Engineer: The target is an alkaline shock protein from Brochothrix: MVQALNHEELGQVEVAPEVLGVIASIAASEVEGVVDMHGTFYNALAEKFGRVNYTKGVKIDMINDAIVVDVYVTVAYGKAIPLVAEAVQENVQSTIYTMTNLDIREVNIHVVDIQIVKHA

The starting binder is a nanobody: EVQLVESGGGLVEAGGSLRLSCVASGLTSSLKAMAWFRQVPGQEREFVSHIIVLSGRTYYADSVKGRFTISRDNAKNAMYLQMNELKPDDTAVYYCAALRRVGLPRLRPDSVDFWGQGTQVTVSS

In silico complex, binder last:
């Protein structure tokens, strides 16, 4: 569980790592040039807080109370990969912060495929 | 489903300032970014600036950096472009634009989902 910032001392708010993964996955998919989120299974060993959470195309790690997000995306052919990656990093960080008030230590972008997207 | 209405255009002397406004109506909750483009007759629409709705992050074309400032008022569903130090080369029809996706730093016209009708800005020598 990840502890969110408390308000007016009513108690504590905690966010499951799985929820962060869902938020990150949706935020990445909203970016122009991202075609799909790849579900990648990797044999990541549990770190300080017990386990790595796998959500469609996202891995969340909790290390020393810091949140590290790894995002795996397919990018549309013809889009500038560095620009797409930067926009994904920014949108993921901003969306998580807006929804949970949690700051992300780092967002790592892995472009794992390129696809041609047909326009209507 | 989304309508965009620009205002604030007009005639101004070089070195002067104008502030453009764009009010969005309809299904505005679907918007992820808003932008300004401009067009000189006979040329393609040129990217000027855009703002990401959620984060408030802004991007500018090199030709306007330092002179133009984009901003947004969520409560009013309004976007603004403050244009300072205007030059004759800034003369164009300015279009409000909106996107259902989070746009890349430099938008192309084909990234835009909704356009306004445009407002004329004329900068005299």
């Amino acid at each position: 569980m990840v502890q969110a910032l408390n308000h007016e001392e009513l108690g504590q708010v905690e966010v499951a790592p799985e929820v962060l993964g869902v938020i990150a996955s949706i935020a990445a998919s909203e970016v122009e040039g991202v075609v799909d989120m790849h579900g990648t299974f990797y044999n990541a060993l549990a770190e300080k807080f017990g386990r790595v959470n796998y959500t469609k195309g996202v891995k969340i790690d909790m290390i020393n109370d810091a949140i590290v997000v790894d995002v795996y995306v397919t990018v549309a052919y013809g889009k500038a990969i560095p620009l797409v990656a930067e926009a994904v990093q920014e949108n993921v960080q901003s969306t998580i912060y807006t929804m949970t008030n949690l700051d992300i230590r780092e967002v790592n972008i892995h472009v794992v495929d390129i696809q041609i997207v047909k326009h209507a | 489903e989304v309508q965009l209405v620009e205002s604030g255009g007009g005639l101004v002397e070089a070195g002067g300032s104008l502030r453009l406004s764009c009010v969005a109506s309809g299904l505005t909750s679907s918007l992820k970014a808003m932008a300004w483009f401009r067009q000189v007759p006979g040329q393609e629409r040129e990217f000027v600036s855009h703002i990401i709705v959620l984060s408030g992050r802004t991007y500018y074309a090199d030709s306007v950096k330092g002179r133009f400032t984009i901003s947004r008022d969520n409560a009013k569903n309004a976007m603004y472009l403050q244009m300072n130090e205007l030059k004759p080369d800034d003369t164009a029809v300015y279009y409000c634009a909106a996107l259902r996706r989070v746009g890349l730093p430099r938008l192309r016209p084909d990234s835009v989902d909704f356009w306004g009708q445009g407002t004329q800005v004329t900068v005299s020598s």

Where do they meet?

Analyst: With each chain numbered sequentially, the site takes in the target's S29 to V34, where a helix runs into a loop, and a helical face from L83 to M99. It mixes glutamates with small polar and hydrophobic side chains. The binder's CDR1 reaches target E30, CDR2 lies against the helical face, and CDR3 touches both regions. All structures and outcomes here come from computation rather than measurement.

Engineer: Binder P105, in CDR3, makes no consistent contact with the target. What's P105T likely to do to binding?

Analyst: It's predicted to enhance it, so this candidate becomes the best design so far. The threonine only grazes target E86 and E90. Binder S55 now meets target S94, while binder L104 gains target L83 and gives up its packing and backbone hydrogen bond with E32. Removing proline may let the loop settle differently.

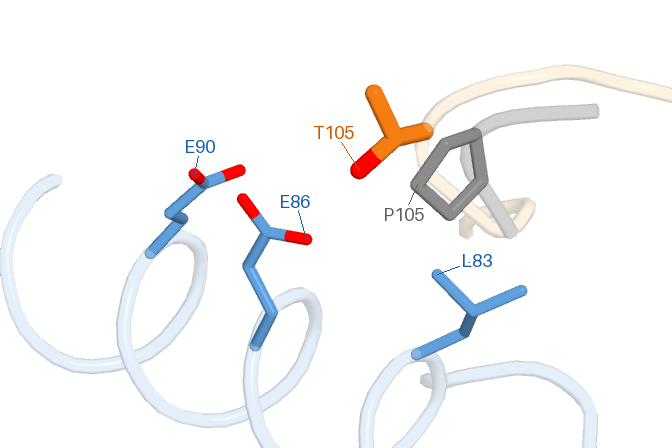
P105T near target L83, E86 and E90, with the old side chain gray, the new one orange and target residues blue. Throughout, dashed lines are the polar contacts of just the one model drawn; only those that persist from model to model count as bonds in the text.

Engineer: With T105 kept, binder K32 in CDR1 lies against target E30 and forms a salt bridge with it. Does K32N lose or gain affinity?

Analyst: It loses a great deal of predicted affinity, and the binder can't be placed reliably. Asparagine is shorter and neutral, so losing the charge pair is the likely cause.

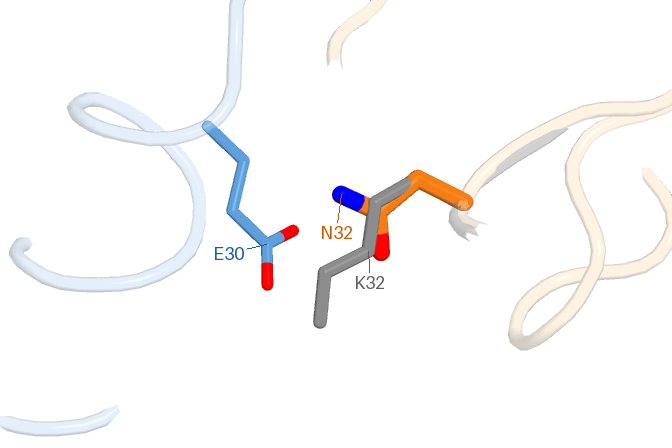
K32N, overlaid on the earlier pose, beside target E30.

Engineer: In CDR2, binder Y59 now rests on target E90 and hydrogen-bonds to it, while G103 in CDR3 brushes target E32 and A87. How does binding shift, if at all, with Y59D/G103I?

Analyst: Predicted binding shifts sharply downward, with no dependable arrangement of the complex. Aspartate may repel target E90, and isoleucine may not fit where glycine does, but the effects can't be separated.

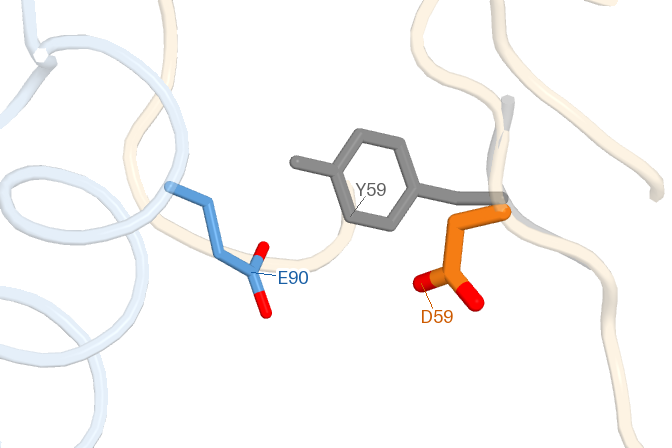
Y59D, overlaid on the earlier pose, beside target E90.

Engineer: In CDR3, binder L104 sits against target L83 and V84, and binder R108 is near the similarly charged target K79. Assume L104E/R108Y is introduced. Is binding predicted to drop?

Analyst: Yes, steeply, and the binder's position becomes uncertain. Putting a charge on a hydrophobic patch plausibly outweighs any relief of repulsion, though the tyrosine could also be responsible.

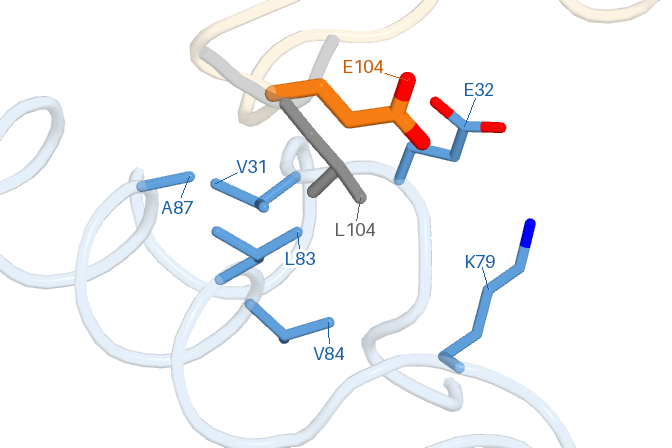
L104E, overlaid on the earlier pose, among target E32, K79, L83 and V84.

Engineer: Binder V102, in CDR3, forms backbone-to-backbone hydrogen bonds with target E30 and E32 and nestles against E30, V31 and N91. Would V102P compromise the binder's hold?

Analyst: Yes, the prediction has it severely compromised, with no trustworthy pose. Proline lacks an amide hydrogen and restricts the backbone, so it probably disrupts that pairing.

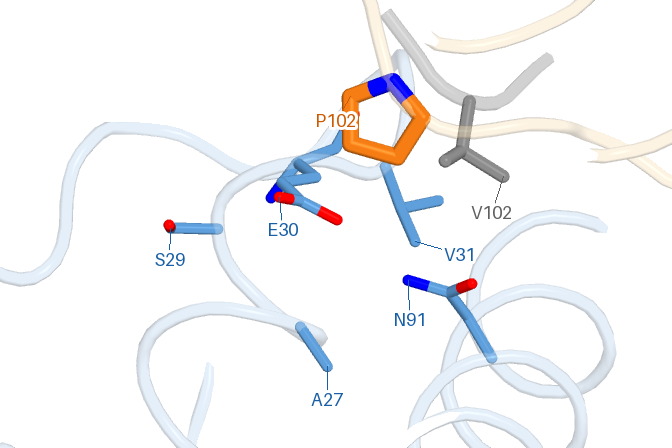
V102P, overlaid on the earlier pose, with target E30, V31 and N91.

Engineer: In CDR2, binder S55 touches target S94, and binder R57 lies along target E90 in a salt bridge. Does S55D/R57Y make the binder less effective?

Analyst: Yes, much less effective by prediction, and how it would dock is unclear. The pair removes a positive charge and adds a negative one near an acidic surface, so either edit could hurt.

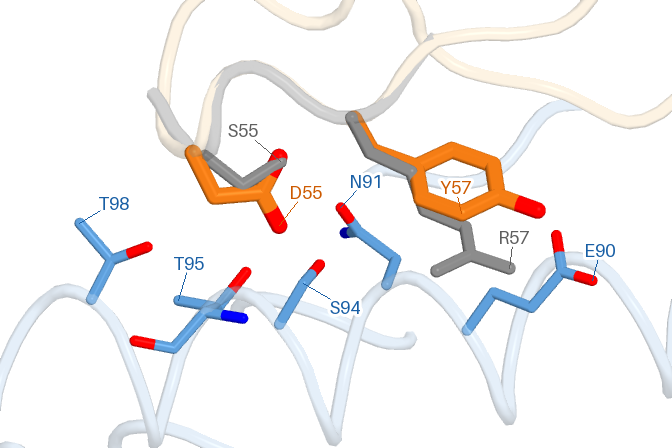
S55D/R57Y, overlaid on the earlier pose, with target E90, N91 and S94.

Engineer: Take binder S55 alone, still touching target S94. What's S55R likely to do to binding?

Analyst: It's expected to diminish it greatly. No reliable complex emerges, so contacts can't explain why. Arginine may simply be too long for this spot.

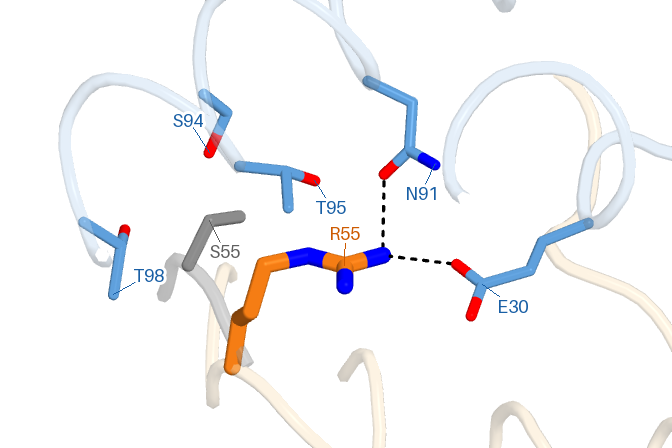
S55R with target E30, N91, S94, T95 and T98.

Engineer: For that same serine beside target S94, does S55H lose or gain affinity relative to the best design so far?

Analyst: It gains predicted affinity, and H55 is carried forward with T105. The histidine keeps the contact with target S94, extends to T95 and T98, and hydrogen-bonds to N91. A compact polar ring seems to fill space that serine leaves empty and arginine fits poorly.

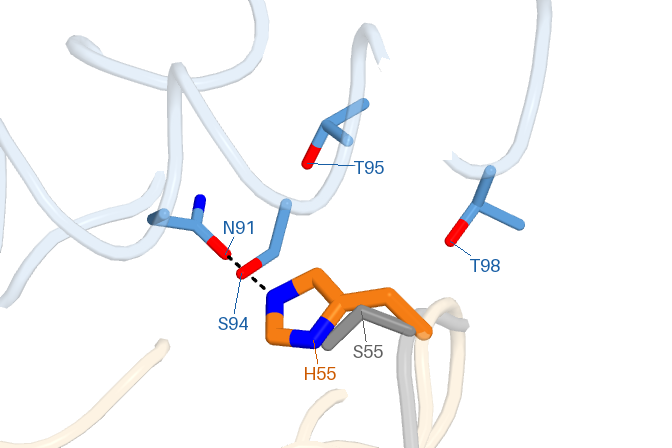
S55H with target N91, S94, T95 and T98.

Engineer: Binder R101, in CDR3, hydrogen-bonds to the target backbone at S29, V31 and V34. How does binding shift, if at all, with R101K?

Analyst: It doesn't shift appreciably in the prediction, so R101 stays. Lysine drops those bonds and leans on target E32. A long, positive side chain beside that glutamate may be enough to compensate.

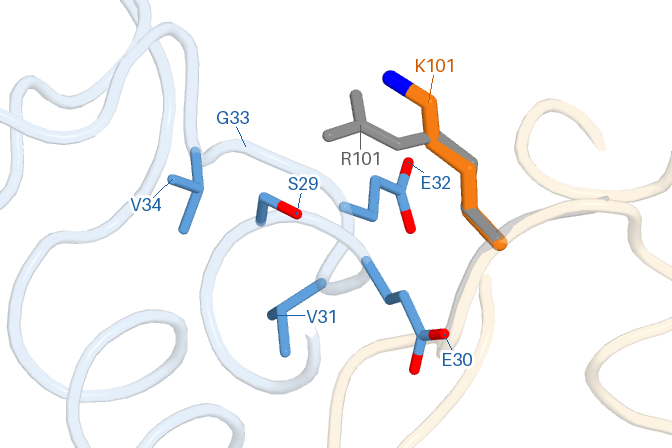
R101K beside the target stretch from S29 to V34.

Engineer: Binder R57 now hydrogen-bonds to target S94, besides its packing and salt bridge with E90. Assume R57Y is introduced alone. Is binding predicted to drop?

Analyst: Yes, by a large margin. Tyrosine still hydrogen-bonds to target S94 but loses both interactions with E90. That suggests arginine's value lies mainly in its pairing with the glutamate.

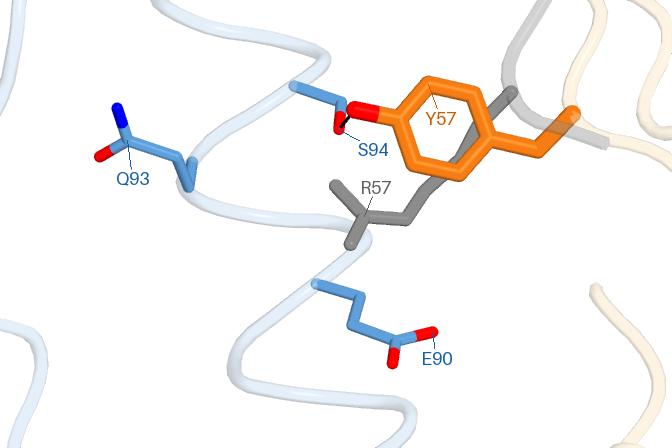
R57Y with target E90, Q93 and S94.

Engineer: Binder Y59 still rests on and hydrogen-bonds to target E90, and binder G103 skims target E32 and A87. Would Y59R/G103R compromise the hold?

Analyst: Yes, the modelled hold is far weaker, and the binder has no convincing placement. Positive charge alone apparently doesn't satisfy this acidic site. Crowding at binder position 103, loss of the tyrosine, or both could explain it.

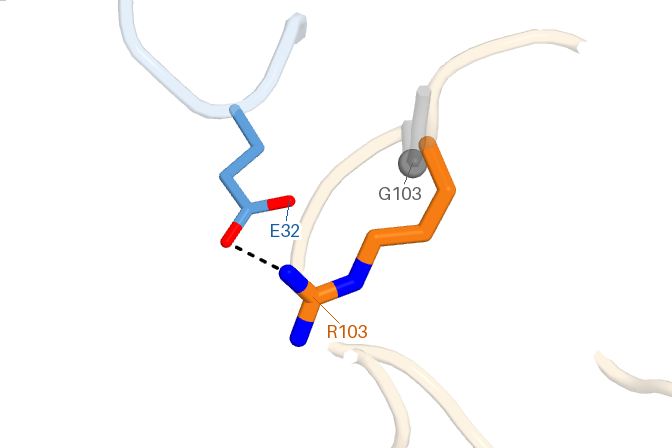
G103R beside target E32.

Engineer: Binder L99, in CDR3, has no lasting target contact, while R101 bonds to the backbone of target S29, V31 and V34. Does L99S/R101S render the binder less effective?

Analyst: Yes, it's computed to be far less effective. Binder S99 makes no stable contact either, and S101 only grazes target E30 and E32. Target E32 loses its backbone bond to binder V102, although it gains packing from binder L104 and a salt bridge with R108. Since lysine is tolerated at 101, length or charge may matter there, but L99S could also unsettle the loop.

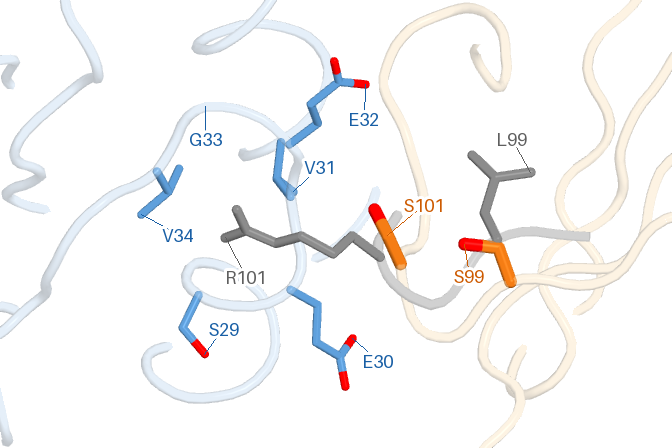
L99S/R101S with the target stretch from S29 to V34.

Engineer: Binder L54, in CDR2, currently touches target T95, and binder L104 touches target L83 and V84. What's L54F/L104I likely to do to binding?

Analyst: It's predicted to enhance it, and both edits join H55 and T105 in the best design so far. The phenylalanine spreads across target T95, T98 and M99, while the isoleucine keeps only L83. The ring's broader coverage is a plausible reason, though this candidate doesn't isolate either edit.

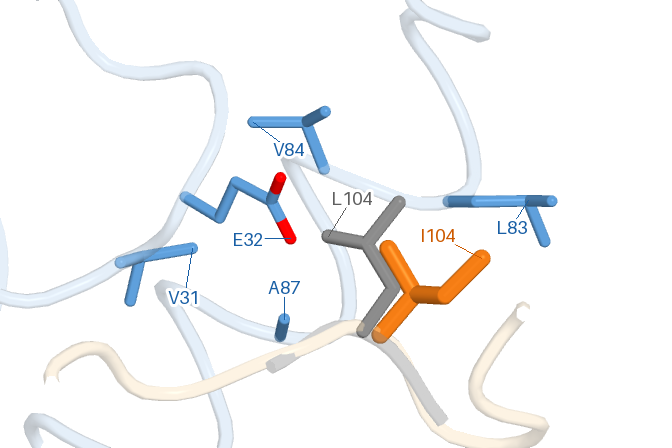
L104I among target V31, E32, L83, V84 and A87.

Engineer: In that design, binder Y59 retains its packing and hydrogen bond with target E90. Does Y59R alone lose or gain affinity?

Analyst: It loses predicted affinity. Yet the arginine forms salt bridges with target E86 and E90, binder I104 picks up target V84, and binder T105 hydrogen-bonds to target E86. Those gains don't explain the result. Perhaps tyrosine's ring packing is worth more than charge pairs made by a flexible side chain.

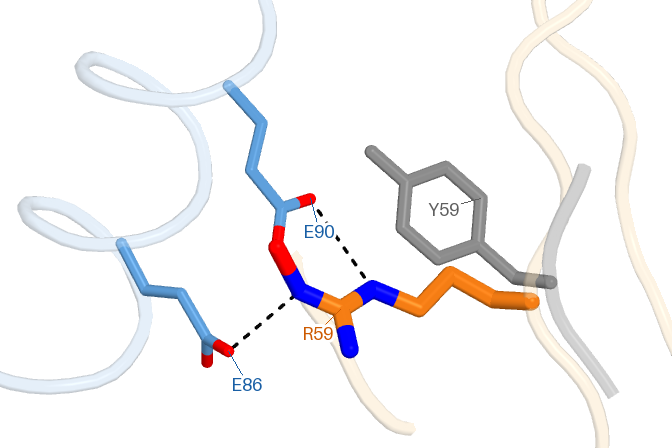
Y59R with target E86 and E90.

Engineer: With the same tyrosine against target E90, how does binding shift, if at all, with Y59E?

Analyst: It shifts downward in the prediction. The glutamate sits near the like charge of target E90, without tyrosine's bond or packing. Binder H55 loses target T95, while binder I104 gains target V84. Repulsion probably contributes, but as either charge fares worse here, the missing tyrosine may be the shared cause.

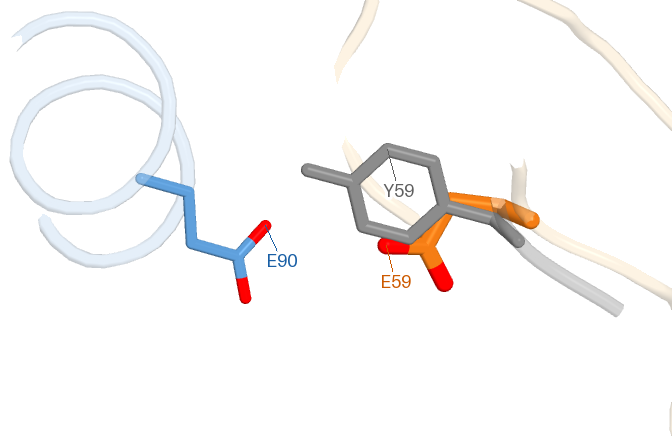
Y59E beside target E90.

Engineer: Binder F54 covers target T95, T98 and M99, and binder V112, in CDR3, has no persistent contact. Assume F54I/V112A is introduced. Is binding predicted to drop?

Analyst: Yes, it's predicted to drop. The isoleucine scarcely reaches target T95 and T98 and misses M99, and the alanine adds no regular contact. Losing the ring's coverage seems the likeliest reason, though V112A could act indirectly.

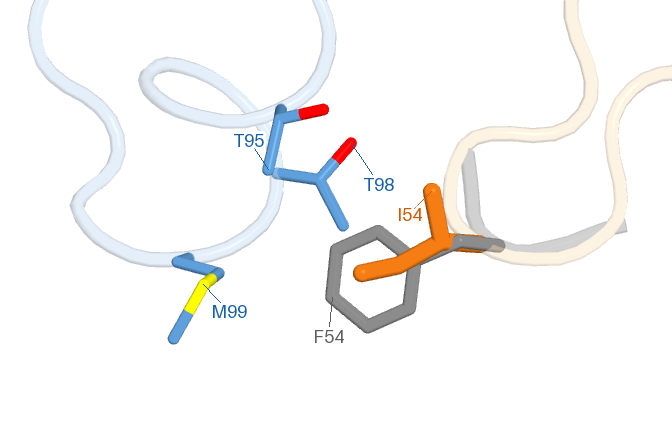
F54I with target T95, T98 and M99.

Engineer: Binder R57 pairs with target E90 and hydrogen-bonds to S94. Binder V102 bonds to the backbone of target E30 and E32 and fits against E30, V31 and N91. Would R57H/V102L compromise the hold?

Analyst: Yes, it's expected to weaken it greatly, leaving the pose unresolved. Histidine is shorter and mostly neutral, so it probably can't sustain the salt bridge, and leucine may overfill valine's niche. Either could account for the loss.

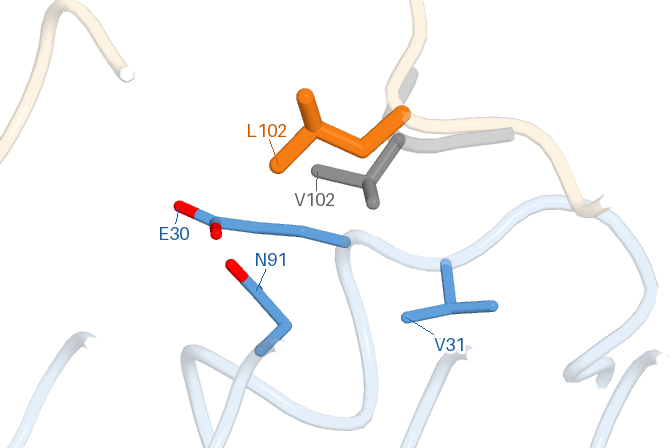
V102L with target E30, V31 and N91.

Engineer: Which design comes out best overall?

Analyst: The one carrying L54F/S55H/L104I/P105T. It's predicted to bind far better than the starting nanobody, and its interface is modelled with confidence. Its sequence is: EVQLVESGGGLVEAGGSLRLSCVASGLTSSLKAMAWFRQVPGQEREFVSHIIVFHGRTYYADSVKGRFTISRDNAKNAMYLQMNELKPDDTAVYYCAALRRVGITRLRPDSVDFWGQGTQVTVSS

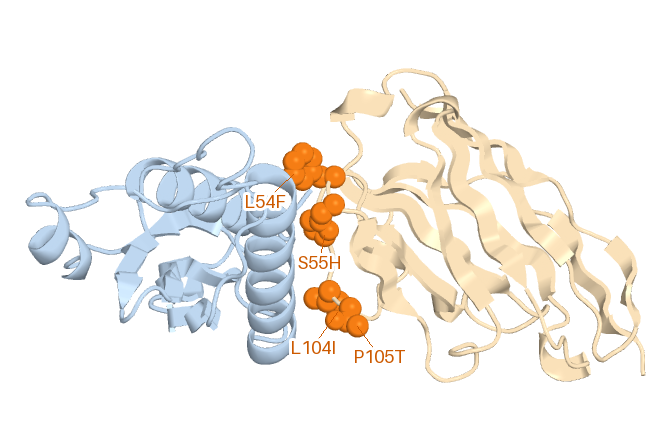
The whole final complex, with the target pale blue, the binder pale orange and the side chains that differ from the start as orange spheres.

Engineer: What does this target want from a binder?

Analyst: The predictions favor positive charges in particular places: binder K32 against target E30, and binder R57 against target E90. Along the helical face they favor rings, with binder F54 over target T95, T98 and M99, binder H55 bonding to target N91, and binder Y59 on target E90.

At the target's loop, they favor a long, positive side chain at binder position 101, either arginine or lysine, followed by V102 with its backbone free to pair with target E30 and E32. Binder S111 also hydrogen-bonds to target E32, though no candidate tests it. A hydrophobic residue at binder 104 appears to suit target L83, and threonine is preferred to proline at binder 105.

In the binder, the predictions argue against removing the salt bridges at 32 and 57, placing proline at 102 or arginine at 55, and swapping Y59 for either charge. Bulk at 103 and an acid at 104 also look risky, though that evidence comes only from paired edits.